# Editing a nanobody against YxjI

The target is YxjI from Ligilactobacillus: MRQLYARRRQFSLQGTTVVKDSNNNVIYTLMGAWGSRQGVLSLYHIDGRLAAEIKQRSLGVFPKFELYQGNRQIGSLRRHYGVGRDMIFVKQLNWLVIGNLMTFNYRVFHGRELIMQIAEVTGTSGTDLEFTITHEEDEPFCLCIAAILDYWAHSGKRQTKSIKSHHWRASFN

The starting nanobody, numbered sequentially: QVQLQESGGGLVQAGGSLRLSCAASGSITSNNFMTWYRQAPGKQREWVATMTSSGYKYYASSVEGRFTLSRDNAKNTVYLQMNSLKPEDTAVYYCNLDDDDDEYWGQGTQVTVSS

Folding the sequences together gives this model.
Amino acid sequence: MRQLYARRRQFSLQGTTVVKDSNNNVIYTLMGAWGSRQGVLSLYHIDGRLAAEIKQRSLGVFPKFELYQGNRQIGSLRRHYGVGRDMIFVKQLNWLVIGNLMTFNYRVFHGRELIMQIAEVTGTSGTDLEFTITHEEDEPFCLCIAAILDYWAHSGKRQTKSIKSHHWRASFN
Amino acid sequence: QVQLQESGGGLVQAGGSLRLSCAASGSITSNNFMTWYRQAPGKQREWVATMTSSGYKYYASSVEGRFTLSRDNAKNTVYLQMNSLKPEDTAVYYCNLDDDDDEYWGQGTQVTVSS
């Protein structure tokens, strides 16, 4: 329904990141830090109301994350090794995320409905992320999912350089 | 603790059908995803199909229209009905259960499709 934008370089890094509409109005701010079992990233409306939170629940290259609205868990995500492309399931919401960590191009579905598309675009000061989101009420969860995907994309680049196929087999067998 | 047991693999002629079963033993939470993956020798593991605990079904484009998921909750079993099989469907098929806190894998069942 509308498009939102964030700076690619800063989106999921520690600190504060802003999310803007196509008219350059700030709509959300994303704050916090991750990398530990106590990591929390919080998304706020511009007026300061908490819109959603992400809590890290495990360690490793592709940690499990949980999505919250207030104190209520509304979803969780885990990435699987060895899939030819990224397939991520958002439990409780029953959303399917399909995409590619290397190009950071993702689509999110609920059944047959497209919920969000993420792509990198050229901005005035470098690379931006473009979020096309069908329903405005889904925006907080969509942005949280995108932040998780971005975190995994940074870890995935490191993992690609040091992929250990023997470890993968042991994990499945 | 949950254990997964795949069954129903075998040798079949192209155009034929097989039904795979993935039976889960143990305590499974109501919020889970059951997924079929496959892996041919020398290739990366490929996603095939996923069923959510809410009953949503998702299929890879290579199998959509030919493969059908179903579930028997009383038996904690997910089925993959494979119709119109092609030689390129030949692989070891793995069942995965992604439960609230844990992920489980079966040991796999071989499907071989001859021309």

All structures and binding outcomes here are computed predictions, not assay measurements.

## CDR2 and CDR3

What verdict would you give the binder with histidine in place of Tyr58 and glutamate in place of Asp100?

Prediction: Unfavourable; binding goes down. Neither this design nor the start docks convincingly, so contacts cannot say why. The start remains the working design.

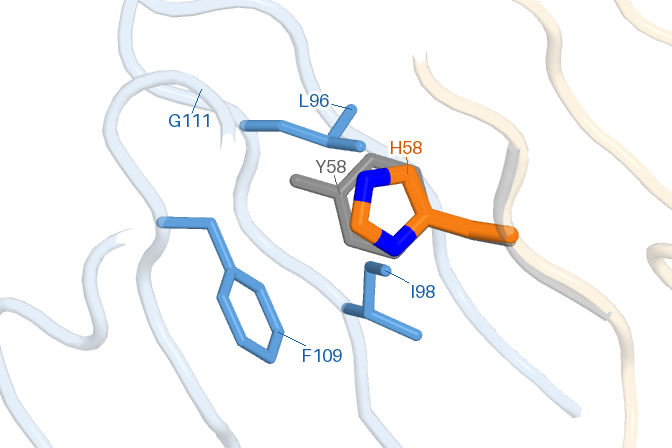
Histidine (orange) in place of Tyr58 (gray, overlaid), with target Leu96, Ile98 and Phe109 (blue). Throughout, dashed lines are the polar contacts of just the one model drawn; some don't hold up in repeat predictions, and the text doesn't count them.

Is binding worse or better with phenylalanine in place of Tyr58, leucine in place of Asp99 and arginine in place of Asp101?

Prediction: Worse. CDR3 becomes less acidic, but still no reliable pose appears.

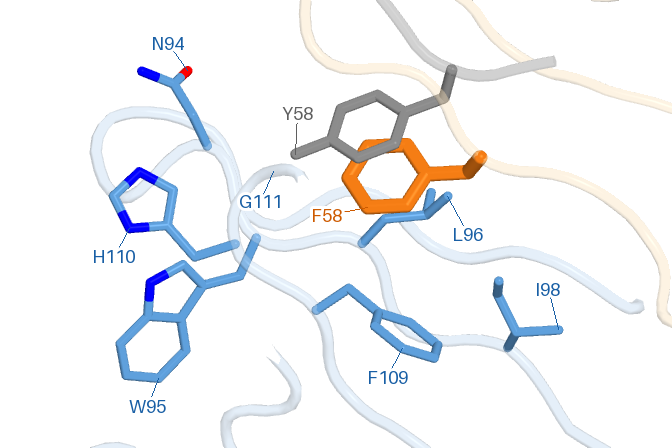
Phenylalanine in place of Tyr58, with target Asn94, Leu96 and Gly111.

Is it bad news to put proline in place of Tyr56, phenylalanine in place of Tyr58 and glutamate in place of Asp98?

Prediction: Yes, binding suffers. Proline restricts the CDR2 backbone, though uncertain docking leaves the cause open.

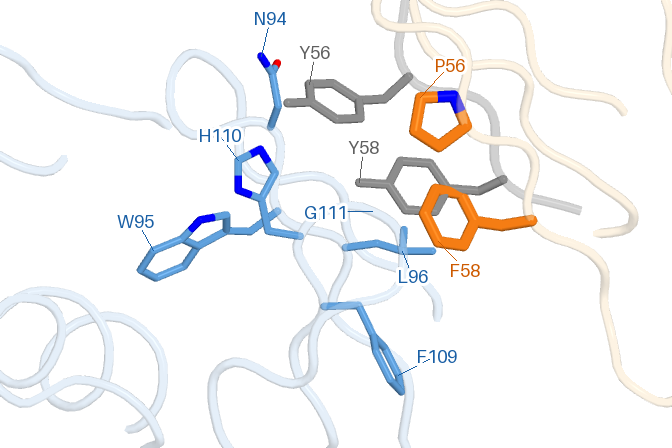
Proline and phenylalanine in place of Tyr56 and Tyr58, with target Asn94 and His110.

How would you judge leucine in place of Thr52, tyrosine in place of Asn96 and glutamine in place of Asp102?

Prediction: Unfavourable; binding falls. All three side chains grow, and the binder still finds no definite seat.

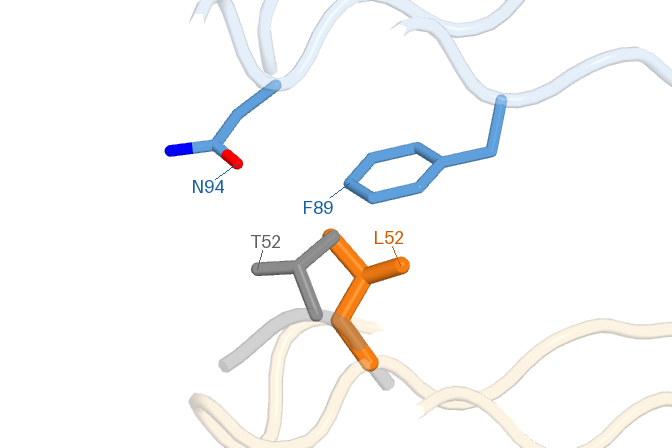
Leucine in place of Thr52, with target Phe89 and Asn94.

Is binding worse or better with serine in place of Tyr56, leucine in place of Tyr58 and tyrosine in place of Asp100?

Prediction: Worse. CDR2 loses two rings, and there are no trustworthy contacts to interpret. We keep the start.

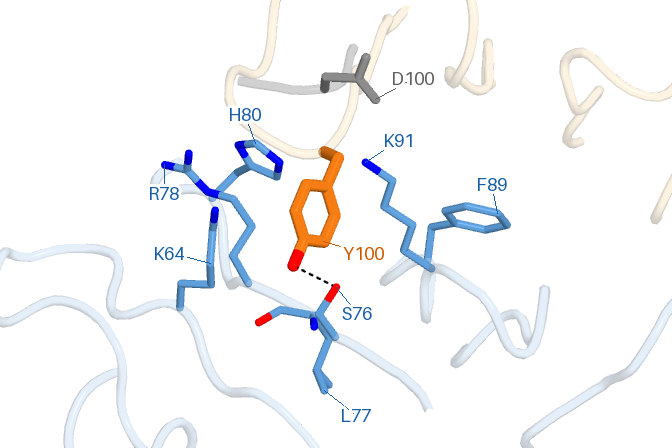
Tyrosine in place of Asp100, overlaid, with target Lys64, Arg78 and Lys91.

## Across the three loops

Is it bad news to put methionine in place of Phe33, phenylalanine in place of Asp102 and leucine in place of Glu103?

Prediction: No, good news: binding rises, and a credible pose emerges. In CDR1, Met33 rests against the target's Phe89 and Lys91. In CDR3, Leu103 lies against the target's Arg78 and His80, while Phe102 grazes that arginine.

Flexible, oily side chains may suit these rings and the carbon stems of lysine and arginine, though no edit can be credited alone. This becomes the working design.

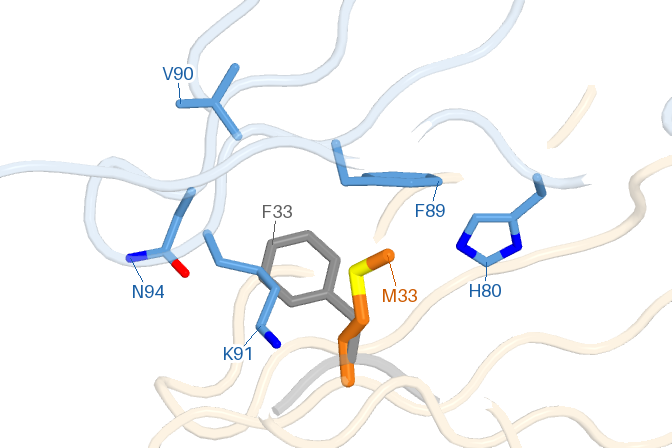
Methionine in place of Phe33, with target Phe89 and Lys91.

What is your verdict on phenylalanine in place of Tyr58, by itself?

Prediction: Strongly unfavourable; binding plunges. The tyrosine nestles against the target's Phe89, Leu96 and Gly111, and hydrogen-bonds to the backbone of target Asn94 and Gly111. Phenylalanine lacks only the hydroxyl, yet the pose becomes unreliable, suggesting that those bonds anchor CDR2. Tyr58 stays.

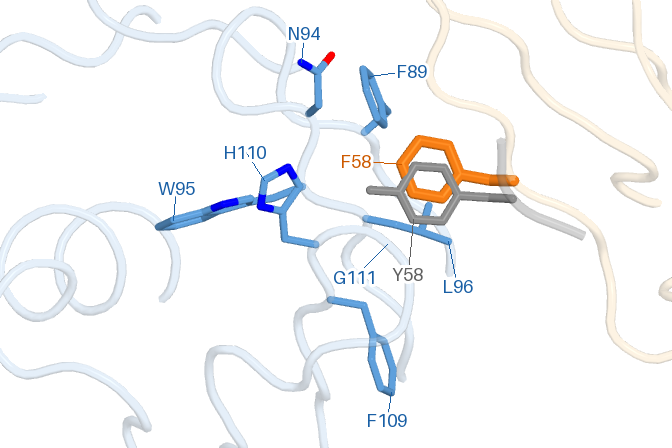
Phenylalanine in place of Tyr58, with target Phe89, Asn94, Leu96 and Gly111.

Is binding worse or better with glutamate in place of Asn32, leucine in place of Tyr58 and lysine in place of Asp100?

Prediction: Much worse, with no dependable pose. Asn32 has no lasting contact to lose, but leucine cannot make Tyr58's hydrogen bonds. Asp100 forms a salt bridge with the target's Lys64 and a backbone bond to its Arg78, so lysine there could be repelled.

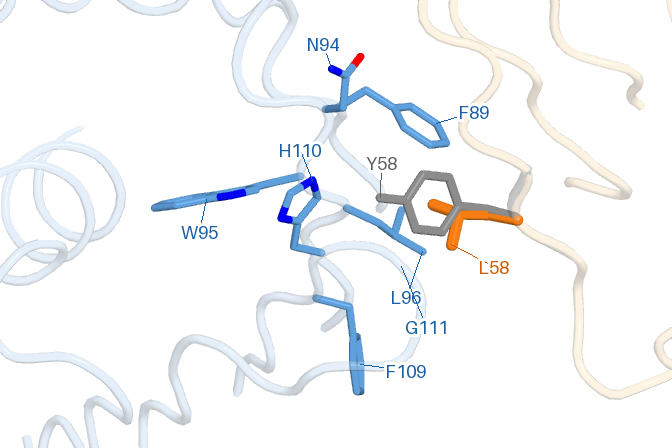
Leucine in place of Tyr58, overlaid, with target Phe89, Leu96 and Gly111.

Is it bad news to put glutamate in place of Asp100 and histidine in place of Leu103?

Prediction: Yes, binding suffers. Glutamate keeps the charge but loses hold of target Lys64 and Arg78. Histidine only brushes target His80, whereas leucine packs against both it and Arg78.

The binder's Asp101 gains a salt bridge to target Lys91, but its Asn31, Thr52 and Asp98 lose hydrogen bonds. Fit appears to matter as well as charge, and the working design stands.

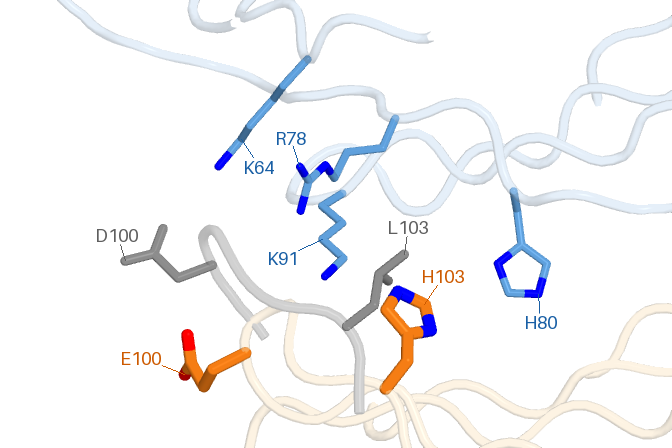
Glutamate and histidine in place of Asp100 and Leu103, with target Lys64, Arg78 and His80.

## CDR1 and CDR2

How would you judge glycine in place of Thr52 and phenylalanine in place of Tyr56?

Prediction: Favourable; binding goes up. Threonine's packing and hydrogen bond with target Asn94 give way to a faint touch on target Phe89. Phe56 still leans on the target's Asn94 and His110, without tyrosine's bond to His110 or contact with Gly111.

The binder's Trp47 leaves target Phe89, while its Asp98 gains a salt bridge to target Arg78 and a backbone bond to target Lys91. Perhaps a trimmer CDR2 lets CDR3 settle. Both edits carry forward.

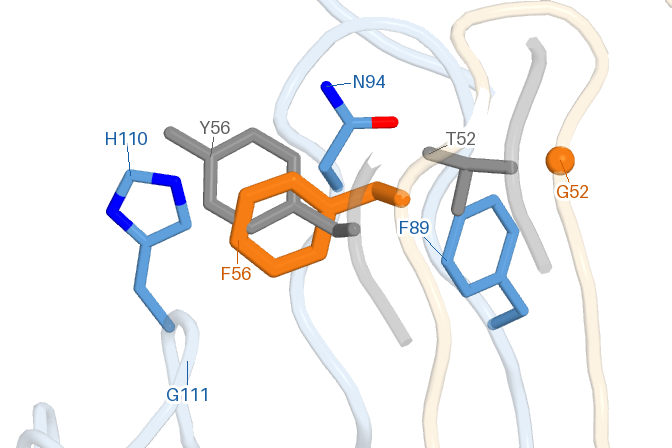
Glycine and phenylalanine in place of Thr52 and Tyr56, with target Phe89, Asn94 and His110.

Is binding worse or better with aspartate in place of Asn32?

Prediction: Better. Asparagine skims target Lys91, aspartate holds no steady contact, and the binder's Asp100 loses its bridge to target Lys64. The contacts don't explain the gain, although negative charge may suit this basic neighbourhood. Asp32 joins the working design.

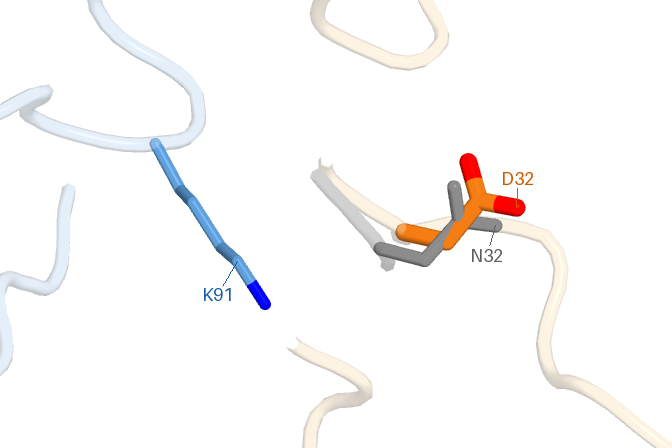
Aspartate in place of Asn32, with target Lys91.

Is it bad news to put isoleucine in place of Asn31, glycine in place of Ser54 and leucine in place of Lys57?

Prediction: No, binding rises. None of the new residues touches the target consistently. Asn31's backbone bond to target Lys91 and Ser54's bond to target Asn94 disappear, as does Asp98's salt bridge to that lysine.

The benefit may be indirect: the binder's Met33 now packs against target Lys91, Trp47 meets target Ile98, and Ser53 gains a backbone bond to target Asn94. All three edits are kept.

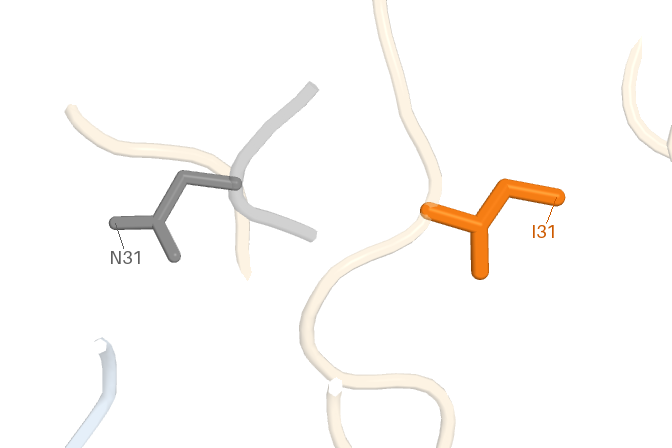
Isoleucine in place of Asn31, overlaid, with no target residue near enough to draw.

## Tyr58 and the CDR3 aspartates

What verdict would you give lysine in place of Tyr58, tryptophan in place of Phe102 and proline in place of Leu103?

Prediction: Strongly unfavourable; binding drops and docking turns uncertain. Losing Tyr58's ring and hydroxyl could suffice. Proline may also spoil Leu103's packing on target Arg78 and His80, while Phe102 has only a glancing contact at stake.

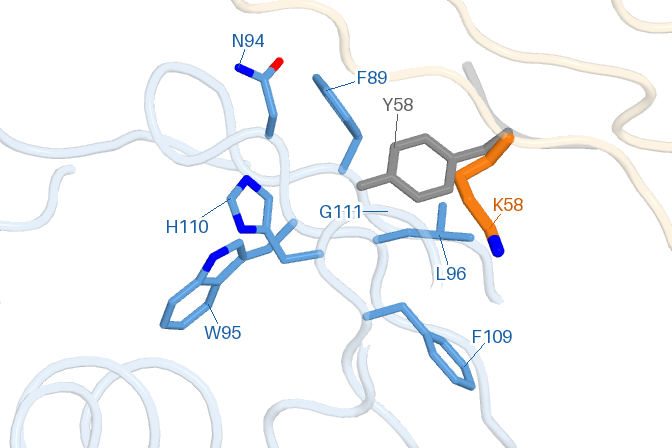
Lysine in place of Tyr58, overlaid, with target Phe89, Leu96 and Gly111.

Is binding worse or better with valine in place of Tyr58, leucine in place of Asp98 and tyrosine in place of Phe102?

Prediction: Far worse, without a convincing pose. Valine lacks tyrosine's reach and hydroxyl. Leucine cannot reproduce Asp98's salt bridge to target Arg78 or hydrogen bond to target His80. Either loss might be responsible.

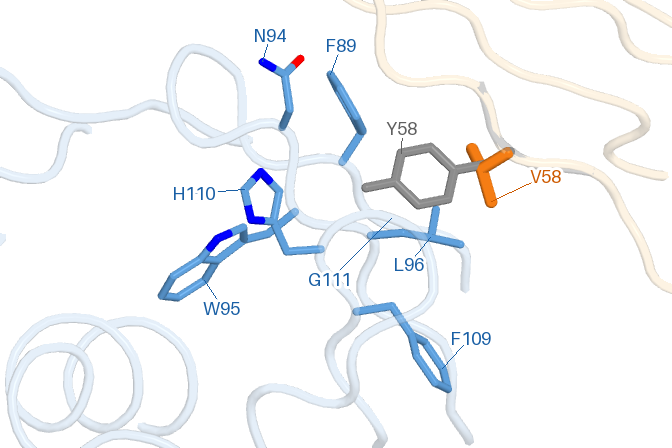
Valine in place of Tyr58, overlaid, with target Asn94, Leu96 and Gly111.

Is it bad news to put tyrosine in place of Asn96 and glutamate in place of Asp100?

Prediction: Yes, binding suffers badly, and the pose shifts. Tyr96 presses on target His80, which asparagine only grazes. Glu100 keeps the backbone bond to target Arg78, loses the one to Lys64, and bridges to Lys64 instead of Lys91.

The binder's Asp98 loses its packing on target Arg78 and its bond to His80, and Asp99's backbone releases that arginine. The extra bulk plausibly displaces CDR3, so neither edit is kept.

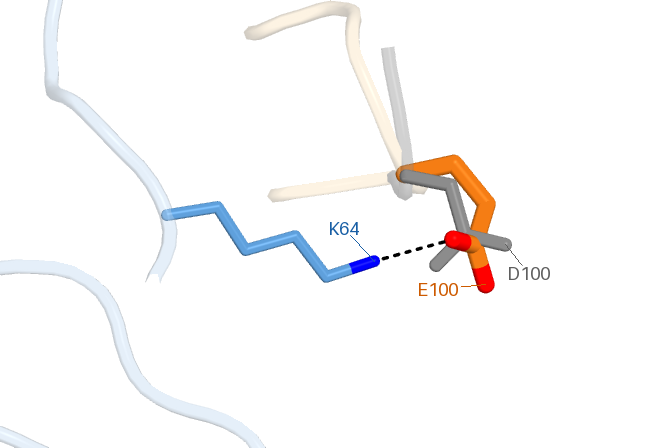
Glutamate in place of Asp100, overlaid, with target Lys64.

How would you judge phenylalanine in place of Thr35, asparagine in place of Asp98 and valine in place of Phe102?

Prediction: Strongly unfavourable; binding falls and no reliable pose remains. Asparagine removes the charge that pairs with target Arg78, and a ring may crowd the spot where Thr35 brushes target Met87. Phe102's light contact seems a smaller stake.

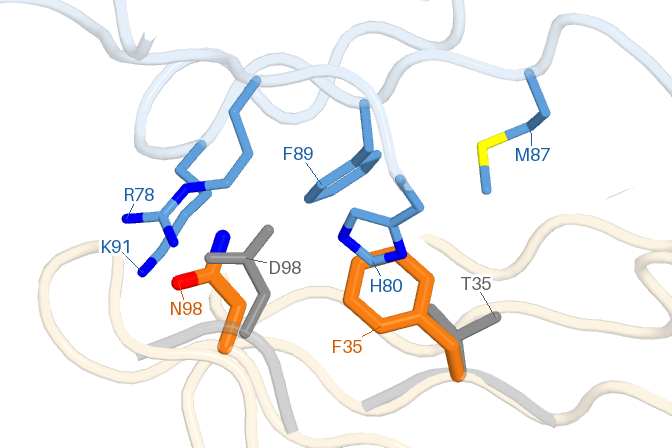
Phenylalanine and asparagine in place of Thr35 and Asp98, overlaid, with target Arg78, His80 and Met87.

Is binding worse or better with isoleucine in place of Thr35, tryptophan in place of Tyr58 and glutamate in place of Asp98?

Prediction: Much worse, with doubtful docking. Tryptophan is aromatic but lacks Tyr58's hydroxyl, glutamate may overreach target Arg78 and His80, and isoleucine adds bulk beside target Met87. Their effects cannot be separated, and the working design stays.

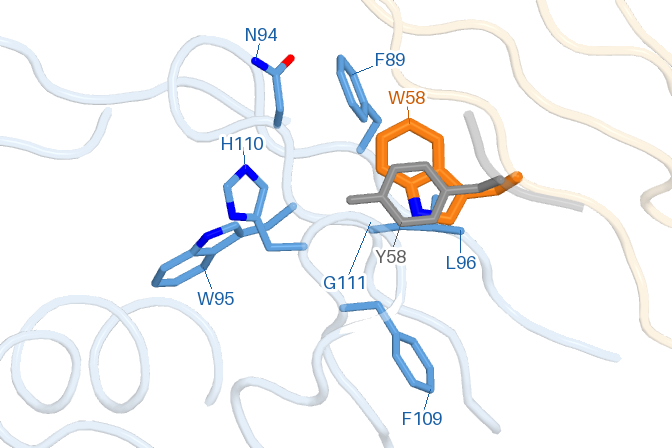
Tryptophan in place of Tyr58, with target Phe89, Asn94, Leu96 and Gly111.

## The whole interface

The best design carries Ile31, Asp32, Met33, Gly52, Gly54, Phe56, Leu57, Phe102 and Leu103. It docks confidently and is predicted to bind far better than the start: QVQLQESGGGLVQAGGSLRLSCAASGSITSIDMMTWYRQAPGKQREWVATMGSGGFLYYASSVEGRFTLSRDNAKNTVYLQMNSLKPEDTAVYYCNLDDDDFLYWGQGTQVTVSS

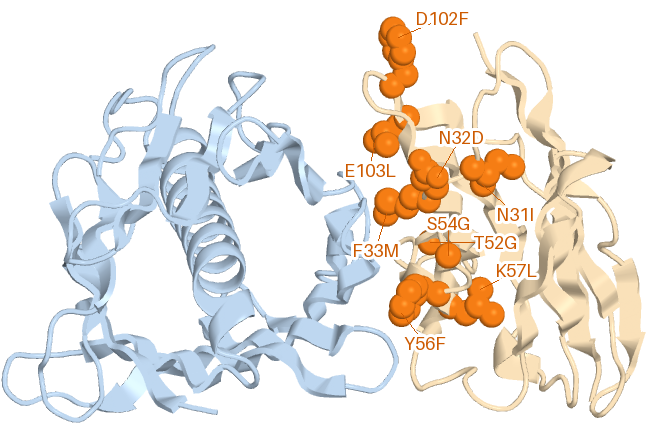
The final complex, with the target pale blue, the binder pale orange and changed side chains as orange spheres.

On the target's strands, the predictions favour hydrophobic packing with well-placed hydrogen bonds. Binder Tyr58 supplies both, covering target Phe89 and Leu96 while bonding to the backbone of Asn94 and Gly111. Around it, binder Met33 and Thr50 meet target Phe89, Trp47 covers target Met87, Leu96 and Ile98, Phe56 leans on target His110, and Ser53 bonds to target Asn94.

At the target's Lys64, Arg78, His80 and Lys91, they favour short acidic side chains at binder positions 98 and 100, with Leu103 packing alongside and Asp32 as a possible electrostatic aid. The framework extends the interface, with Tyr37 bonding to target His80 and Arg45 pairing backbones with target Gly84.

The predictions argue most clearly against removing Tyr58's hydroxyl. Replacing Asp98 or Asp100, even with glutamate, and enlarging positions 35 or 96 also look risky, though those edits appear only in combinations.